# Editing a nanobody against a HicA family toxin

The target is a bacterial addiction module toxin of the HicA family.

Target sequence: MPRLPVINHKKLEKVLKNLGFEEIRQKGSHAFFKRFSDGKTTVVPKHNGDLGKGLLRKILNEIDLSIGELEKRLRK

Starting nanobody, numbered sequentially along the chain as the target is: EVQLVESGGGLVQPGGSLRLSCAASGGTISDDFMGWFRQAPGKEREFVAAIDPSEGYTAYADSVKGRFTISADNSKNTAYLQMNSLKPEDTAVYYCAKNDGKTWKDWGQGTLVTVSS

Predicted structure:
């Protein structure tokens, strides 16, 4: 049963960049990422500490990434 | 509903240049990204370039960086793709697309670019 990992924004941003997302702008503490190949967009808050689990799930759904795939990319 | 019409495709020799245009109607190009894609025979459609006409942010596929330039003229509601140093592998149908903030929603009919010696 896949478990949602506990990660901060820096680790998630690295995964996003490896998936082809680019940071296209930042408004306050919120960084906007877009993948131009399919046009998908997500927003990552750059607050200290770990991302909330609800927010992380929302981001994964927005970019169509499974928990298992996230874990694989985090082990790199 | 936004309508996109591409123009400017044609036959060109390797090393040549072409400028594609994408005229939009039924909406403004300045409210989200405009993009160019291409599809060669037997291949999947691939991203070429994108621009945010309001902020000027641009992005390019690695295969076209330094050779292609995307631009926009908000007063003409038109996006452009300047293609220089064309190669046979650039041969494809080129499509203009408009993003709605989440996906590439509106698409043109395509314009054929053939690069052949």
């Amino acid at each position: 049963m896949p478990r949602l990992p506990v990660i901060n924004h820096k680790k998630l941003e690295k995964v996003l960049k490896n998936l082809g997302f680019e940071e296209i702008r930042q408004k306050g503490s919120h960084a906007f990422f877009k993948r131009f190949s399919d046009g998908k967009t997500t927003v990552v808050p750059k607050h200290n500490g770990d991302l909330g689990k609800g927010l992380l799930r929302k981001i994964l759904n927005e970019i169509d990434l499974s928990i298992g795939e996230l874990e694989k990319r985090l082990r790199k | 509903e936004v309508q996109l019409v591409e123009s400017g495709g044609g036959l060109v020799q390797p090393g040549g240049s072409l400028r594609l245009s994408c005229a939009a109607s039924g909406g403004t190009i300045s409210d989200d990204f405009m993009g160019w894609f291409r599809q060669a025979p037997g291949k999947e459609r691939e991203f070429v370039a994108a621009i945010d006409p309001s902020e000027g942010y641009t992005a390019y596929a690695d295969s076209v960086k330094g050779r292609f330039t995307i631009s926009a003229d908000n007063s003409k509601n038109t996006a452009y793709l300047q293609m220089n140093s064309l190669k046979p592998e650039d041969t494809a149908v080129y499509y203009c697309a408009k993003n709605d903030g989440k996906t590439w929603k509106d698409w043109g009919q395509g314009t054929l670019v053939t690069v052949s010696s």

The structures and binding effects described here are all computed, and none has been measured.

## The CDR1 and CDR2 loops

The first step changes T to S at position 28, in the binder's CDR1, and computed binding stays about level. Neither residue makes a lasting contact with the target. The edit removes a methyl group while keeping the hydroxyl, a small change at a position with no partner across the interface. The starting design remains the running best.

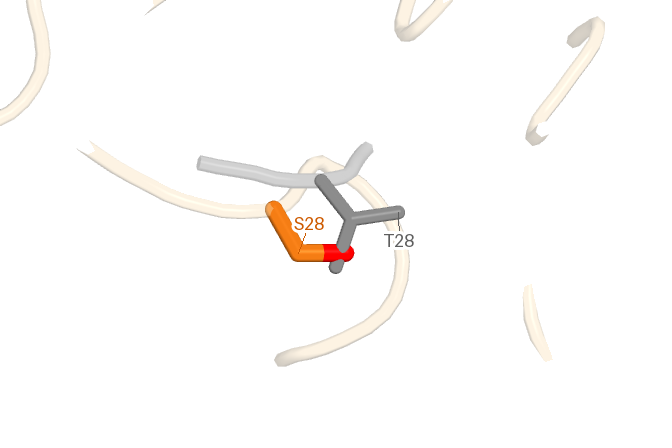
T to S at binder position 28, with the old side chain in gray and the new one in orange; target residues, blue in these close-ups, are too distant to appear here. The close-ups each come from a single predicted structure, whose polar contacts are dashed; only those that persist from model to model count as bonds in the text.

Next comes E to L at position 55, in CDR2, which is predicted to weaken binding. E55 only grazes the target's R25, and leucine in this setting has no stable contact at all. Losing that light touch, along with a negative charge near a positive arginine, may account for the decline. The edit is dropped.

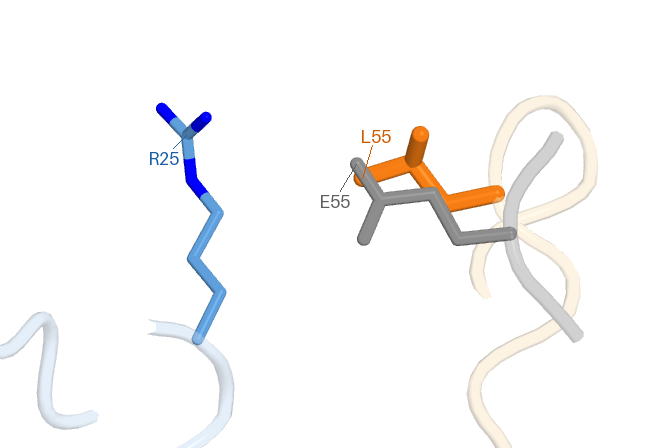
E to L at binder position 55, shown with the target's R25.

## Around the target's K34 and R25

With N to D at position 99, in CDR3, computed binding goes up. N99 forms a hydrogen bond with the target's K34, and D99 turns that pairing into a salt bridge. Aspartate is almost the same size and shape as asparagine, so it can reach the same partner while adding a charge that complements the lysine. That is the likely source of the gain, and the design with D99 becomes the running best.

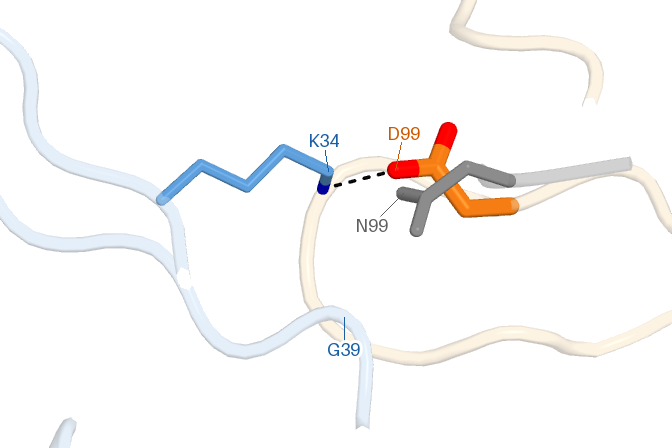
N to D at binder position 99, with the target's K34 and G39.

The following step changes D to G at position 32, in CDR1, and the predicted effect is positive. The contacts do not explain it, since neither residue holds on to the target. Glycine allows backbone angles that other residues find difficult, so it might help the loop position the neighboring binder residue F33, but this is conjecture. G32 joins D99 in the running best.

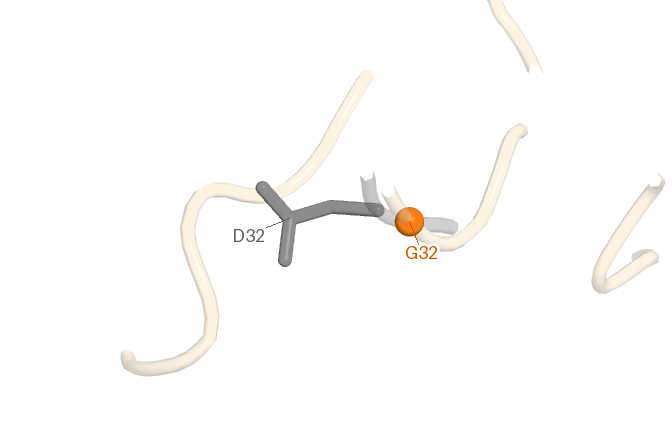
D to G at binder position 32, with no target residue near enough to draw.

Changing K to D at position 102, in CDR3, leaves computed binding essentially unchanged. K102 brushes the target's D38, G39 and K40, and D102 brushes the same residues as well as T41. Reversing a charge should matter where a side chain has a firm ionic partner, so the flat result suggests that this one has none. The running best keeps K102.

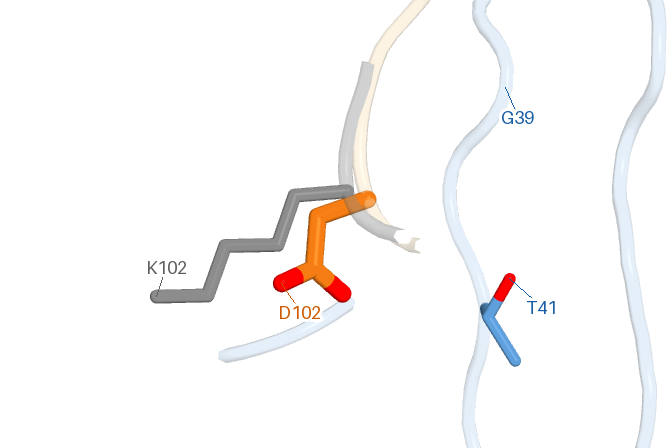
K to D at binder position 102, beside the target's G39 and T41.

For D to N at position 52, in CDR2, the predicted effect is neutral. In the running best, D52 forms a salt bridge with the target's R25, whereas N52 has no persistent contact. The bridge therefore seems to contribute little, perhaps because water competes well for the two charges. A salt bridge in a model does not by itself show that a residue is important. The edit is not kept.

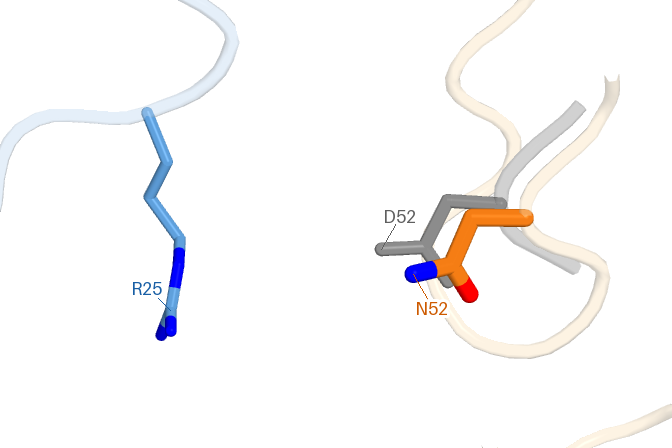
D to N at binder position 52, with the target's R25.

Back in CDR3, D to T at position 99 makes computed binding go down. The salt bridge to the target's K34 gives way to a faint contact. Other parts of the loop also let go: the binder's G101 loses its backbone hydrogen bond to the target's T41, and the binder's W104 no longer rests against the target's G39. Threonine is uncharged and branches close to the backbone, so it probably both misses the lysine's charge and shifts the loop. D99 stays.

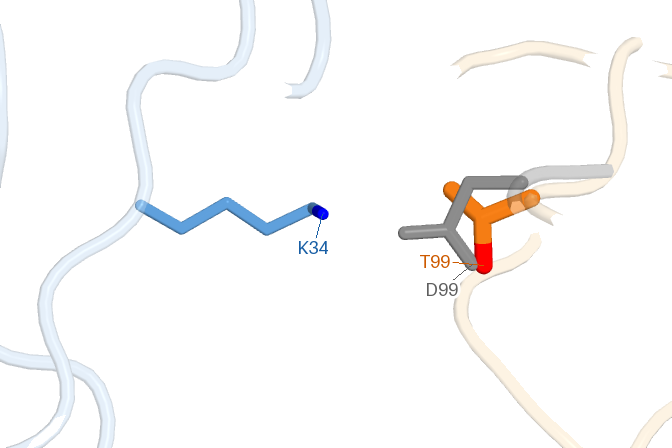
D to T at binder position 99, next to the target's K34.

The next step combines D to N at position 52, E to S at position 55 and D to S at position 99, and together they are predicted to weaken binding. N52 and S55 both lose touch with the target's R25, while S99 holds the target's K34 by a hydrogen bond in place of the salt bridge.

The decline cannot be assigned to one edit, although the edit at position 52 was neutral alone. It does fit the pattern at position 99, where designs with N, T or S all fare less well than their counterparts with D. None of these edits is carried forward.

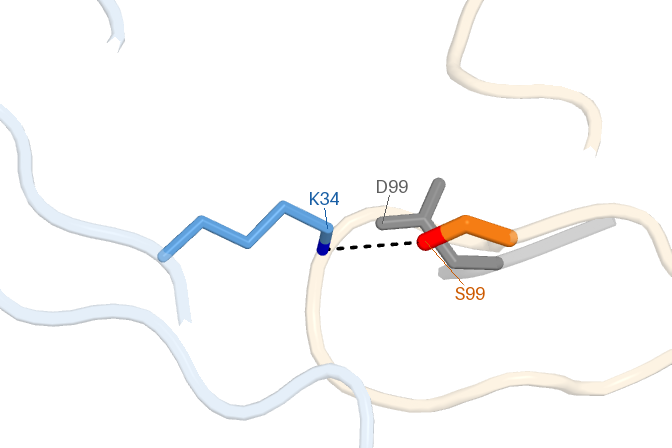
D to S at binder position 99, one of this step's edits, with the target's K34.

After E to Q at position 55, computed binding holds steady. Glutamine keeps the length and polarity of glutamate without its charge, and it grazes the target's R25 in the same way. This sharpens the reading of the earlier leucine result: the negative charge appears dispensable, and staying in touch with R25 may matter more. The running best retains E55.

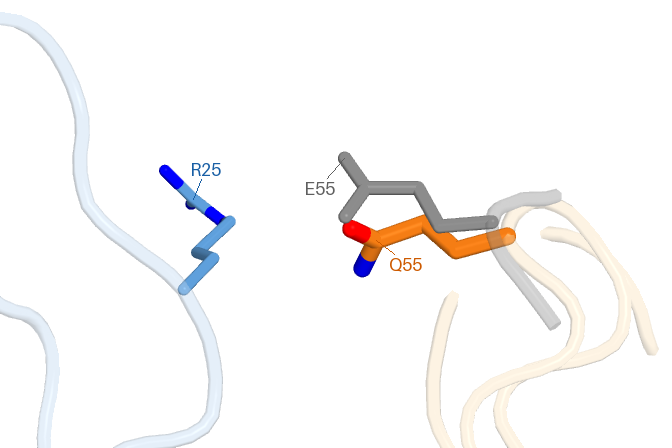
E to Q at binder position 55, alongside the target's R25.

## Around the target's F36

The edit W to N at position 104, in CDR3, is predicted to weaken binding greatly. W104 hydrogen-bonds to the backbone of the target's F36 and lies against D38 and G39 in the same target loop. With asparagine, the complex can no longer be modelled with confidence, so there are no reliable new contacts to compare.

Tryptophan offers a broad, flat ring and a hydrogen-bond donor in a single side chain, which suits a stretch of exposed backbone. Asparagine can also donate hydrogen bonds, but it probably lacks the reach and surface needed here. W104 is kept.

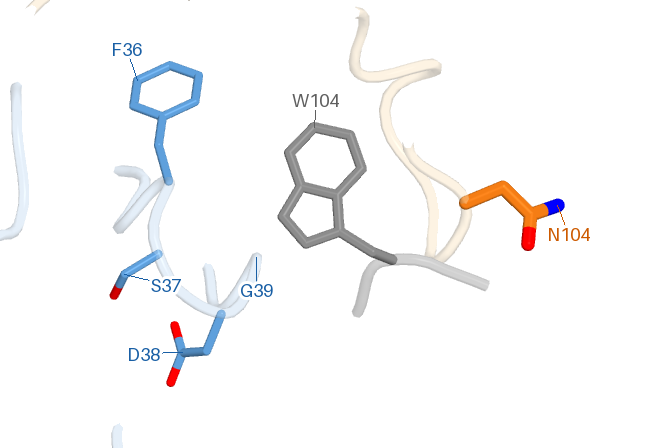
W to N at binder position 104, with the target's F36, S37, D38 and G39.

With F to I at position 33, in CDR1, computed binding goes down sharply. F33 nestles against the target's I24, K34 and F36, while isoleucine keeps K34 and F36 but loses I24. The binder's D99 and W104 gain packing against K34, which does not make up the difference. Both side chains are hydrophobic, so the likely lesson concerns shape: the aromatic ring spans a patch that the shorter, branched isoleucine cannot cover. F33 remains in place.

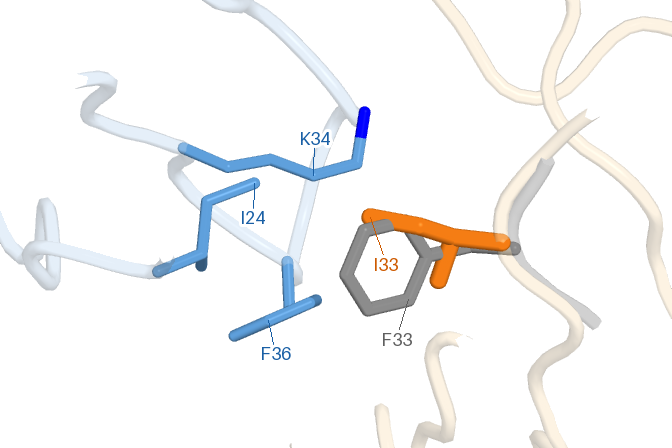
F to I at binder position 33, facing the target's I24, K34 and F36.

Another step brings together A to V at position 50, Y to P at position 57 and G to N at position 101. The predicted effect is strongly negative, and no dependable arrangement of the complex emerges. Before the edits, A50 in CDR2 sits against the target's F36. Y57, also in CDR2, hydrogen-bonds to the target's E22 and presses against E22, I24 and F36. G101 in CDR3 makes its backbone hydrogen bond to the target's T41.

Each edit could do harm. Valine may crowd F36, proline removes the tyrosine's ring and hydroxyl while constraining the backbone, and asparagine may disturb a conformation that glycine permits. None is tested alone, so their shares are unknown, and all are discarded.

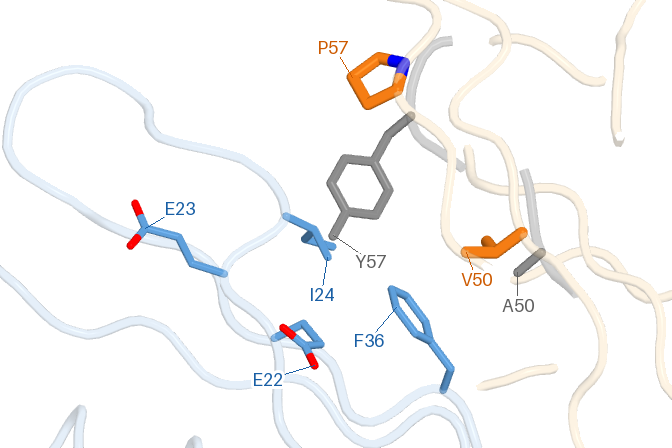
Y to P at binder position 57 and A to V at position 50, with the target's E22, E23, I24 and F36.

Changing A to I at position 59, in CDR2, is predicted to weaken binding. Alanine contacts the target's F36, and isoleucine keeps that contact while also reaching the target's E22. However, the binder's Y57 loses its hydrogen bond to E22. The added bulk probably disturbs that pairing and puts a nonpolar group beside a carboxylate, so the extra contact comes at a net cost. The running best keeps A59.

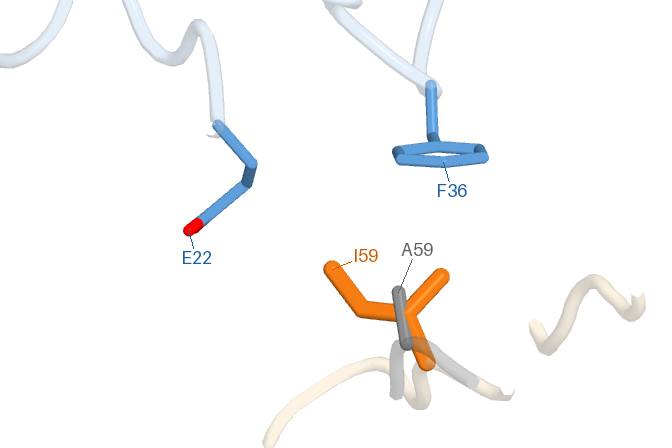
A to I at binder position 59, near the target's E22 and F36.

## Along CDR3 and CDR2

The edit K to R at position 102 has no appreciable effect on computed binding. Like lysine, arginine only skims the target's D38, G39 and K40. With K, D and R all giving similar results, this position appears indifferent to the sign of its charge. K102 stays.

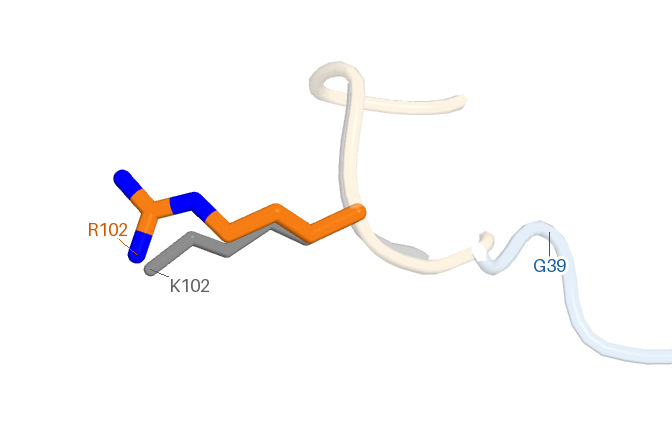
K to R at binder position 102, with the target's G39.

The next step makes P to V at position 53, E to L at position 55 and T to R at position 103, and computed binding goes up. Position 53 in CDR2 has no regular target contact before or after. L55 now packs against the target's R25, which glutamate only grazed, and leucine suits the hydrocarbon stretch of an arginine side chain. R103 in CDR3 lightly touches the target's D38 and G39, as threonine did, with no salt bridge seen.

Leucine at position 55 was unfavorable as a single edit to the starting design, where it failed to engage R25. Replacing the nearby proline may let CDR2 present it differently, though G32 and D99 have also arrived since then. No variant isolates the cause, so the credit belongs to the combination. All three edits enter the running best.

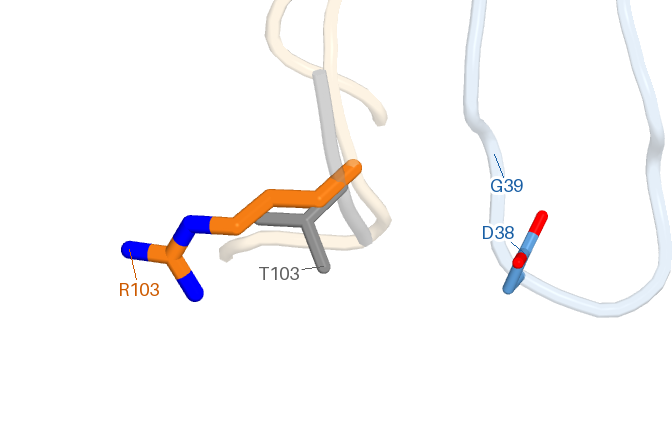
T to R at binder position 103, one of this step's edits, with the target's D38 and G39.

For T to R at position 58, in CDR2, computed binding is about the same. Although the binder's Y57 and A59 on either side both meet the target, neither threonine nor arginine settles against it. Side chains alternate direction along an extended backbone, so this one probably points away. The edit is left out.

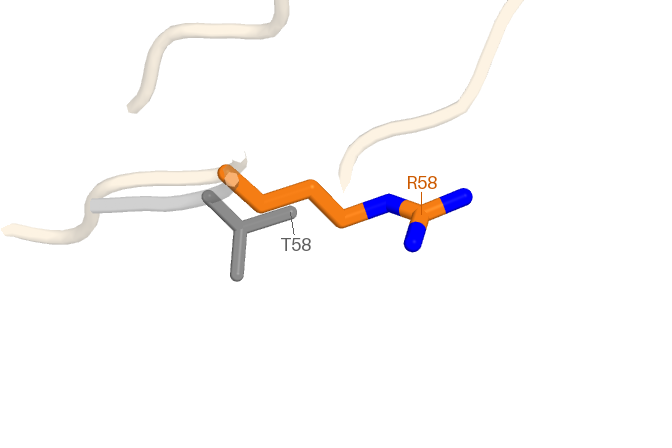
T to R at binder position 58, with no target residue within drawing range.

Combining D to T at position 31, D to N at position 52 and S to E at position 54 gives a neutral predicted effect. None of these CDR1 and CDR2 positions has a sustained target contact before or after. Even D52 no longer bridges to the target's R25 in the running best, which fits the earlier sign that this pairing is dispensable. The running best is unchanged.

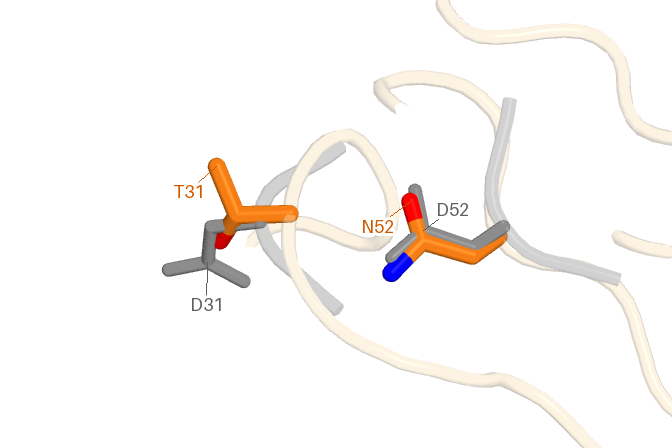
D to T at binder position 31 and D to N at position 52, with no target residue close enough to show.

## The whole interface

The best design overall carries D to G at position 32, P to V at position 53, E to L at position 55, N to D at position 99 and T to R at position 103. It is predicted to bind far more strongly than the starting nanobody, and its interface is modelled with confidence.

Final sequence: EVQLVESGGGLVQPGGSLRLSCAASGGTISDGFMGWFRQAPGKEREFVAAIDVSLGYTAYADSVKGRFTISADNSKNTAYLQMNSLKPEDTAVYYCAKDDGKRWKDWGQGTLVTVSS

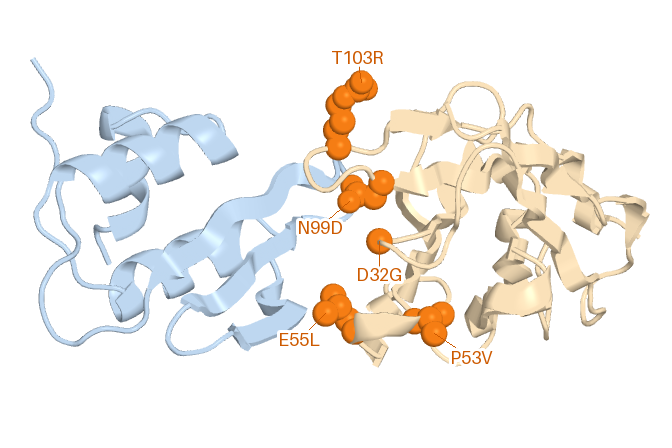
The whole final complex, with the target in pale blue, the binder in pale orange and the side chains that differ from the start as orange spheres.

The predictions favor a binder that surrounds the target's F36 with aromatic rings and small side chains. The binder's F33 and Y57 cover both I24 and F36, with Y57 also hydrogen-bonding to E22, while A50, A59 and the framework residue F47 complete the packing around F36. In CDR3, the favored set is tryptophan at 104 against the target's F36 to G39 loop, aspartate at 99 opposite K34, and glycine at 101 with its backbone bonded to T41. The evidence for A50, Y57 and G101 comes from their contacts and a combined edit, and F47 is never varied.

Toward the margins, the predictions favor glycine at 32, for reasons the contacts leave open, and leucine at 55 against the target's R25 in the design that also has V53 and R103. Positions 28, 52, 58 and 102 tolerate the single edits tried. The changes to avoid, on these predictions, are replacing the rings at 33 and 104 with smaller side chains, removing the negative charge at 99, and adding bulk at 59 that disturbs the hydrogen bond between the binder's Y57 and the target's E22.